Varying an antibody against archaeal Rpo11

Our target was the archaeal DNA-directed RNA polymerase subunit Rpo11.

Target sequence: MSREGKTLRLGLKNHSTTIIEPLIQELNQNEDVEYCRYIVDHPDLDDPYLEVRVRNGTPEEALKKASAAVGEYFSSISE

Starting antibody Fv, numbered sequentially along each chain: VH: QVQLVQSGAEVKKPGASVKVSCKAFGYPFIFYEIHWVRQAPGQGLEWVGWINPRSGVTNYAQKFQGRVTMTRDTSISTAYMELSRLRSDDTAVYYCARFSFLQQALDIWGQGTMVTVSS VL: DIQMTQSPSSVSASVGDRVTIACRASESIDKQLNWYQQRPGKAPQLLIYAASRLESGVPSRFSGSGSGTDFTLTINSLQPEDFATYYCQQSFTKRLTFGGGTKLEIK

Backbone model:
Amino acid sequence: MSREGKTLRLGLKNHSTTIIEPLIQELNQNEDVEYCRYIVDHPDLDDPYLEVRVRNGTPEEALKKASAAVGEYFSSISE
Amino acid sequence: QVQLVQSGAEVKKPGASVKVSCKAFGYPFIFYEIHWVRQAPGQGLEWVGWINPRSGVTNYAQKFQGRVTMTRDTSISTAYMELSRLRSDDTAVYYCARFSFLQQALDIWGQGTMVTVSS
Amino acid sequence: DIQMTQSPSSVSASVGDRVTIACRASESIDKQLNWYQQRPGKAPQLLIYAASRLESGVPSRFSGSGSGTDFTLTINSLQPEDFATYYCQQSFTKRLTFGGGTKLEIK
């Protein structure tokens, strides 16, 4: 995980693509988020990562908020 | 397995409206945007807009602002596009397509719905 | 909006040829460039995403390259089923735009 100004890069190891799609969806509809992208530089060599850039606040807070929202959704459908 | 199935062809008169449906199969519908792209006969692809099925939030191409409405019914995994005040240059095949945020691309396309606008 | 310019608008080639199609963005889109194949009478299909990543099931004779504003799609050893129109499309912004298309005709 590395931070440069308004941009955070978060490495993803052993992740589920099923969970990452709604996470990116939630981040990209957040008005404080300029963009969120899933990036694989070298598919055979590098782990994928998320790049999150914000207009306001911090990308860490945006990510925490999105993770909570996704977790809340999955909890509600398991009922 | 994973597919989008659209409603059938429509023939409309100028000034009418058309509503095209797009039903999703084999994947969690609310996790992906649905985009609409049209193609006039012999022409290229033209992006119309998208809907986020979870929130219902939409974004339309400027050209269609005020004439297009995109909706969805999450209980039946179906997206809709309605185009009003039709004119002859709206004659096109209208595609729905799923947007994958991982690929940032339209990875699954419906079969298309021909909409013909003629007097 | 970001404008996408494809060239050539059409190309005629023989089976076995190597064909290259260009796509230029009006401003930098990093690697957020996709390629679609549309066979006559069919819906478009995703070929390449992120400028160079092949979609599942796409033959290895297809490749993509580029970053920033200039991108290429290459078809090595052209096959009869490659007769189609090819579109580039940017996803750098929330408002997607397509190139004008390149029609590939097989002699």

Nothing was measured at the bench; all structures and effects on binding were computed predictions.

The first candidate, light-chain R53Y/K94Q, was computed to be neutral against the starting design, our baseline. Tyrosine kept the arginine's contact with target P43 and added a hydrogen bond to the backbone of V40. Glutamine, like lysine, hydrogen-bonded to the backbone of target N28, so both replacements apparently covered the old roles. Neither was kept.

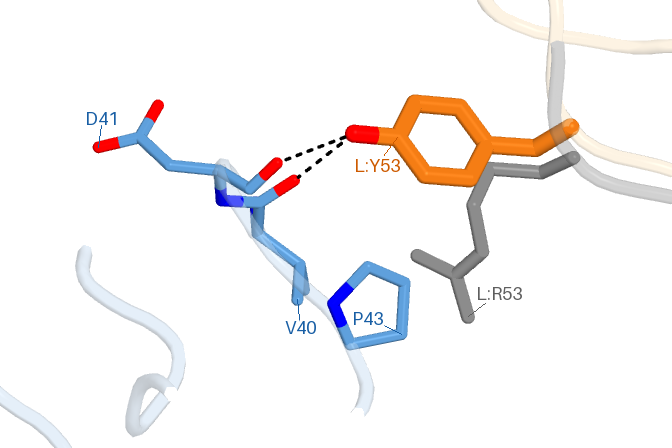
Light-chain R53Y by target V40 and P43, with the old side chain gray, the new one orange and target residues blue. In every panel, a dashed line is a polar contact in that particular model; the text goes by what most predictions agree on, which may be fewer bonds.

Heavy-chain P28N left the predicted stability about the same. Proline had no consistent contact, whereas asparagine hydrogen-bonded to target Y73. The extra bond brought no evident benefit, and the baseline stood.

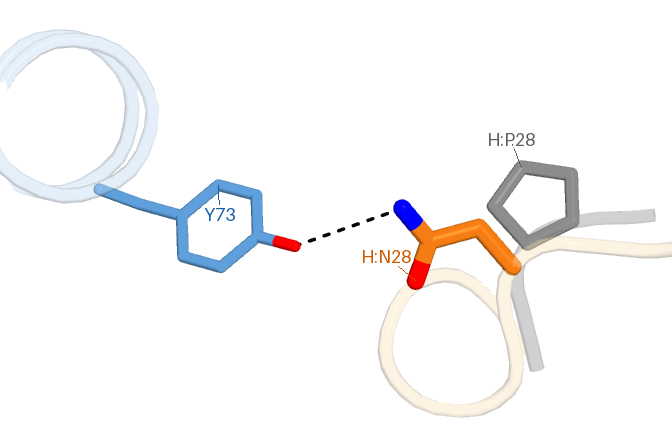
Heavy-chain P28N beside target Y73.

Heavy-chain Y32D/L102M was predicted to destabilize the complex and was dropped. Y32 had rested against target E21, and L102 against target T17, I20, E21 and Y38. The candidate could not be placed reliably, but an aspartate beside that glutamate may have been repelled.

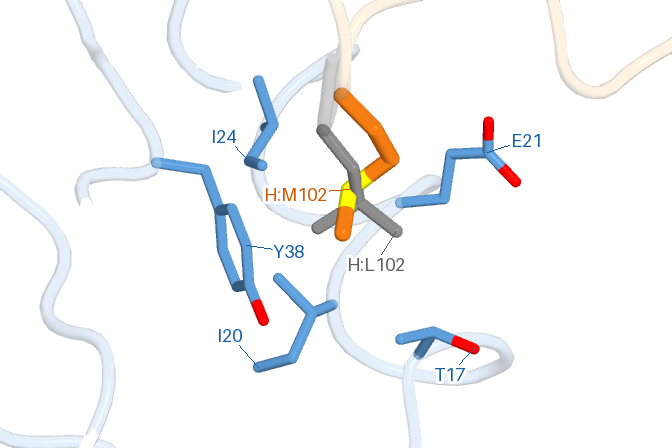
Heavy-chain L102M among target T17, I20, E21 and Y38.

Heavy-chain F31N/S100D was computed to be favorable and became the baseline. Position 31 kept its contact with target P22 but lost Y73 and F74, while position 100 exchanged a hydrogen bond to target E21 for a like charge near it. Elsewhere, heavy-chain V57 settled against target Q29. These contacts did not readily explain the gain, and neither mutation could be credited alone.

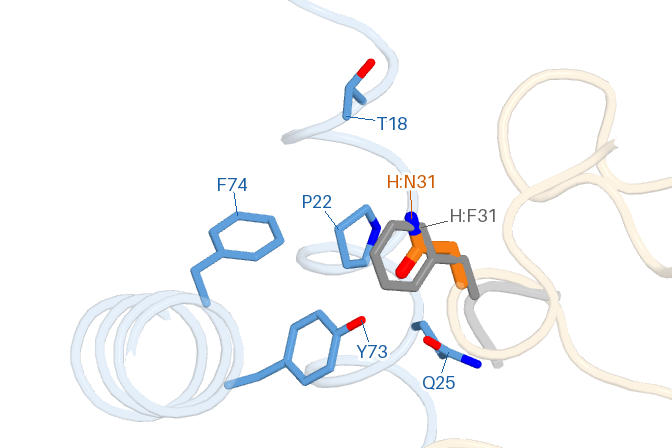
Heavy-chain F31N near target P22, Y73 and F74.

Heavy-chain R54M with light-chain F92D was predicted to destabilize the complex greatly. In the baseline, R54 lay against target P22 and Y73, hydrogen-bonded to Q25 and formed a salt bridge with E26. F92 leaned on target R37 and made a backbone hydrogen bond with it. The new contacts were uncertain, although methionine could not supply arginine's charge, nor aspartate an aromatic face.

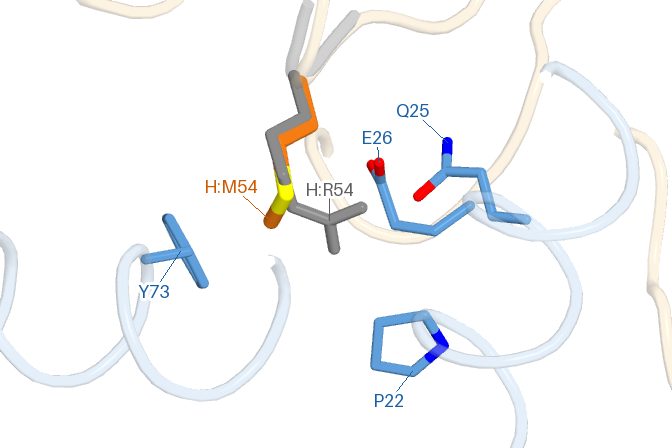
Heavy-chain R54M, overlaid on the baseline pose, near target P22, Q25, E26 and Y73.

Pairing heavy-chain R54Y with light-chain K94G was computed to be strongly unfavorable, and no dependable structure emerged. Tyrosine removed the charge facing target E26. Glycine removed a side chain that had hydrogen-bonded to the target backbone at N28, N30 and V33. Either loss could have mattered.

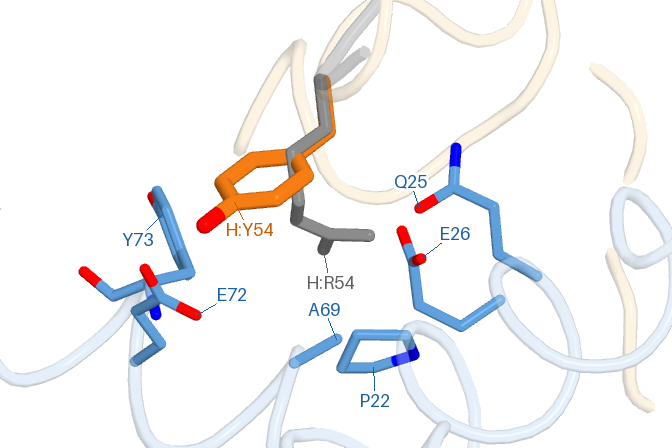
Heavy-chain R54Y, overlaid on the baseline pose, near target Q25, E26 and Y73.

Light-chain K94I, on its own, was predicted to destabilize the complex severely. Its binding mode was unresolved, but isoleucine has no side-chain donor to offer the backbone of target N28, N30 and V33. Since glutamine had been tolerated earlier, hydrogen bonding probably mattered more here than positive charge, especially with target R55 nearby.

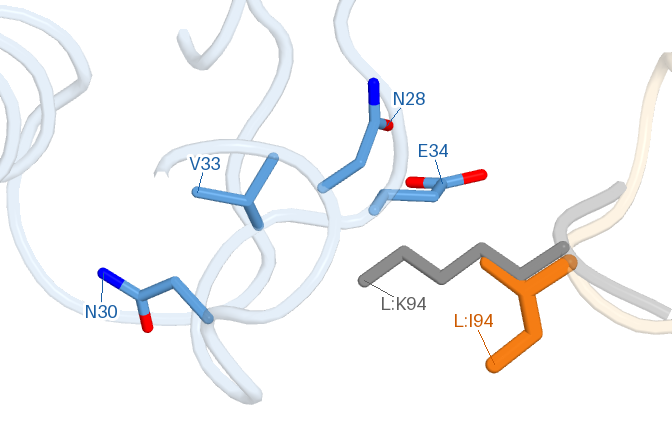
Light-chain K94I, overlaid on the baseline pose, by target N28, N30 and V33.

For heavy-chain P53E/F101K, the computed effect was highly unfavorable. P53 had only grazed target Q25, while F101 in CDR-H3 had covered helical target residues I24, Q25 and N28 and hydrogen-bonded through its backbone to E21. Burying a lysine there may have been costly, though the candidate gave no trustworthy pose to inspect.

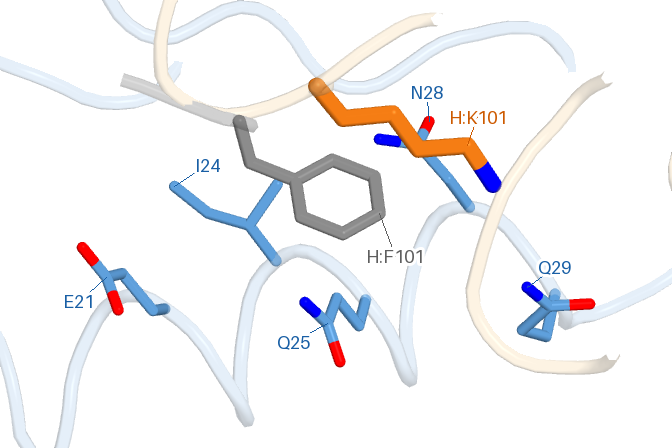
Heavy-chain F101K by target E21, I24, Q25 and N28.

Heavy-chain F101M with light-chain F92H was computed to be roughly neutral and was not retained. Methionine lay against target E21, I24 and Q25, without the former backbone bond or N28 contact, and histidine hydrogen-bonded to target R37 where phenylalanine had packed. Heavy-chain N31 lost target P22, but heavy-chain Y32 and Q104 gained hydrogen bonds to target E21 and the C36 backbone, respectively, and light-chain D30 formed a salt bridge with target R37. Gains and losses seemed to balance.

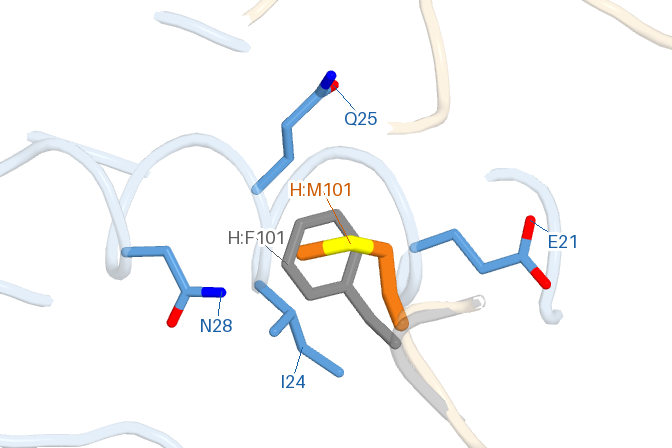
Heavy-chain F101M by target E21, I24, Q25 and N28.

Light-chain R53I/K94L was predicted to destabilize the complex sharply and could not be positioned with confidence. R53 had touched target P43 and hydrogen-bonded to the V40 backbone. As with isoleucine at 94, leucine's inability to bond to the target backbone around N28 may have been enough to explain the result.

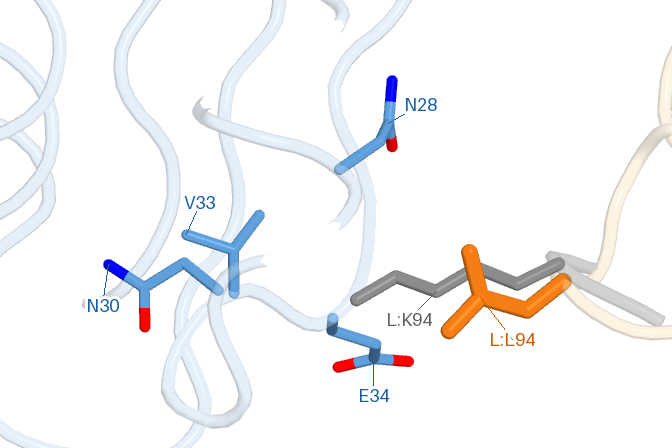
Light-chain K94L, overlaid on the baseline pose, by target N28, N30 and V33.

Heavy-chain E33N was predicted to stabilize the complex greatly and joined the baseline. Glutamate in this CDR-H1 position had hardly reached target Q25, whereas asparagine hydrogen-bonded to it. Two neutral amides can pair as donor and acceptor, and removing a negative charge from a loop facing target E21 may also have helped.

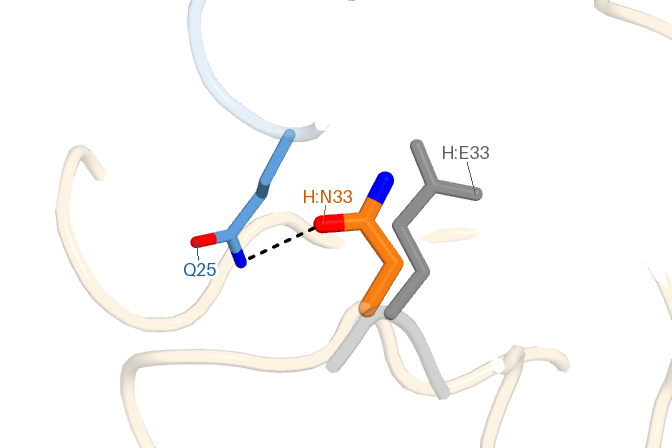
Heavy-chain E33N beside target Q25.

Heavy-chain N52T/F101S was computed to be unfavorable. Threonine touched target Q25 and Q29 but lost asparagine's hydrogen bonds to them. Serine preserved the backbone bond to target E21 and the contact with I24, yet no longer covered Q25 or N28. Both losses plausibly contributed.

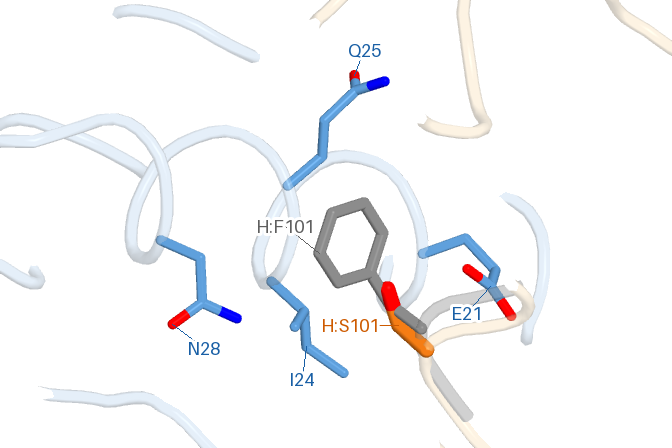
Heavy-chain F101S by target E21, I24, Q25 and N28.

With light-chain R53L, predicted stability was essentially unchanged, and the baseline kept its arginine. Leucine gave up both the hydrogen bond to the target V40 backbone and the contact with P43, suggesting that this target loop contributed little.

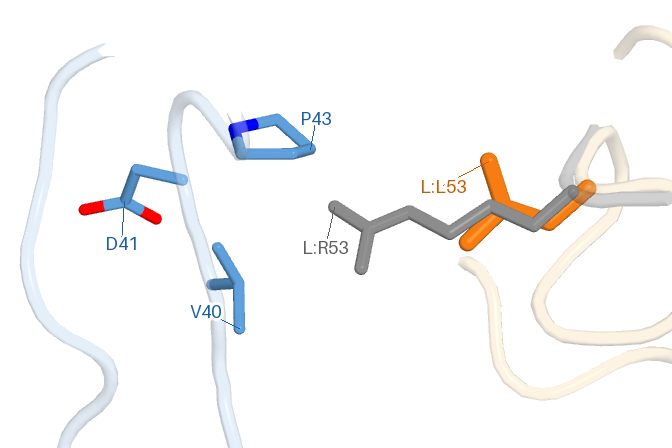
Light-chain R53L near target V40, D41 and P43.

Heavy-chain Y32K/Q104D was predicted to stabilize the complex and was carried forward. Lysine kept tyrosine's packing against target E21 and added a salt bridge, while aspartate only brushed target R37, where glutamine had packed. Heavy-chain F101 also gained packing against target E21, and heavy-chain N31 drew away from target P22. The salt bridge was a likely contributor, although the mutations were not tested separately.

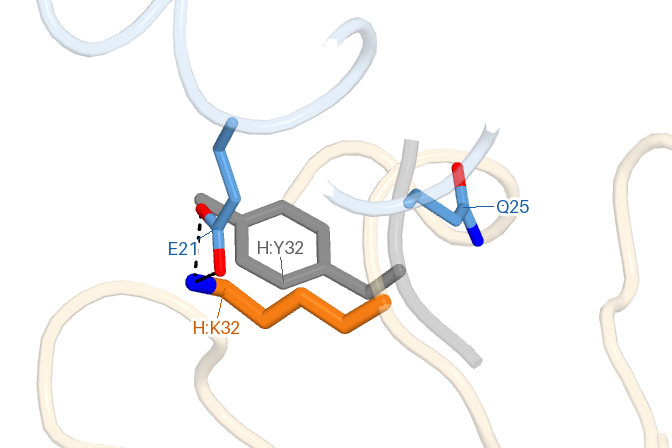
Heavy-chain Y32K near target E21 and Q25.

Heavy-chain N31F/K32L was computed to be unfavorable. Where asparagine had made only glancing contacts, phenylalanine reached target P22, Y73 and F74 and made a backbone hydrogen bond with Q25. Heavy-chain W50 also met target Q29. However, leucine lost the salt bridge to target E21, and heavy-chain F101 stopped packing against that glutamate. The added aromatic contact apparently could not compensate.

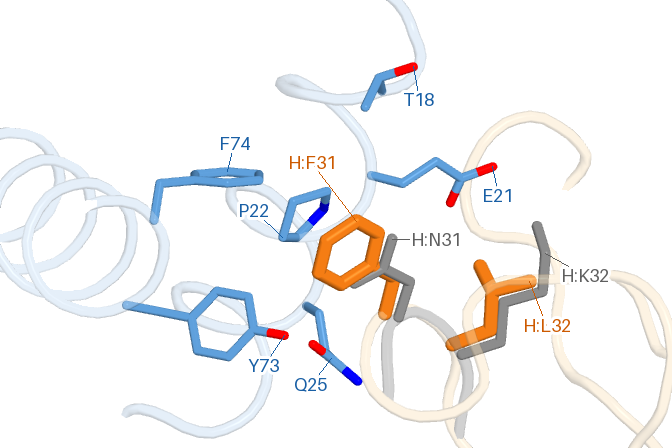
Heavy-chain N31F/K32L among target E21, P22, Y73 and F74.

Heavy-chain R54V/F101H was predicted to destabilize the complex substantially. Valine lost arginine's hydrogen bond to target Q25, and histidine kept most of phenylalanine's contacts but not target N28. Heavy-chain W50 gained target Q29, while light-chain R53 lost its packing on target P43. These modest shifts did not fully explain so large a penalty.

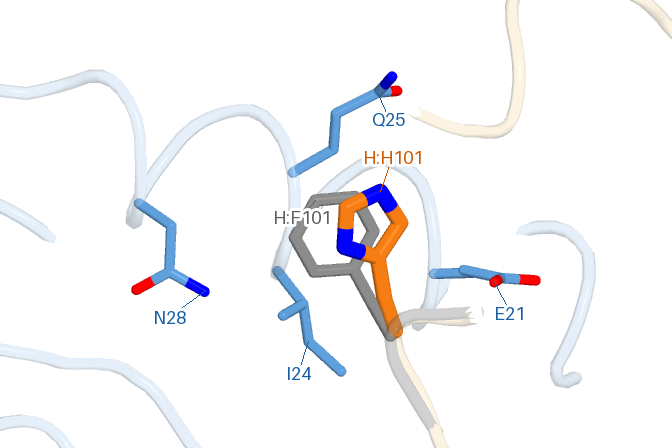
Heavy-chain F101H by target E21, I24, Q25 and N28.

The best design overall carried heavy-chain F31N/Y32K/E33N/S100D/Q104D and an unchanged light chain. It was computed to be far more favorable than the start, with a confidently modelled interface.

Its sequence: VH: QVQLVQSGAEVKKPGASVKVSCKAFGYPFINKNIHWVRQAPGQGLEWVGWINPRSGVTNYAQKFQGRVTMTRDTSISTAYMELSRLRSDDTAVYYCARFDFLQDALDIWGQGTMVTVSS VL: DIQMTQSPSSVSASVGDRVTIACRASESIDKQLNWYQQRPGKAPQLLIYAASRLESGVPSRFSGSGSGTDFTLTINSLQPEDFATYYCQQSFTKRLTFGGGTKLEIK

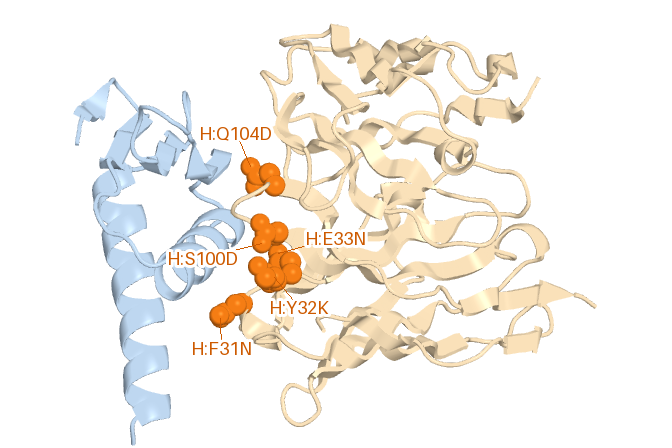
The whole final complex, with the target pale blue, the binder pale orange and side chains that differ from the start as orange spheres.

So what did this target want from a binder? The predictions favored polar partners for its helical Q25 and Q29, supplied by heavy-chain N33, N52, R54 and S55, with the clearest evidence for asparagine over glutamate at 33. They favored a positive side chain at heavy-chain 32, facing target E21, and sizable hydrophobic ones at heavy-chain 101 and 102, though those lessons came from paired mutations. At light-chain 94 they favored a hydrogen-bond donor able to reach the target backbone around N28. Light-chain 53 was more forgiving.

The predictions argued against nonpolar residues at light-chain 94. With less certainty about individual mutations, they also argued against aspartate or leucine at heavy-chain 32, replacing heavy-chain N52 or R54, and small, polar or charged residues at heavy-chain 101.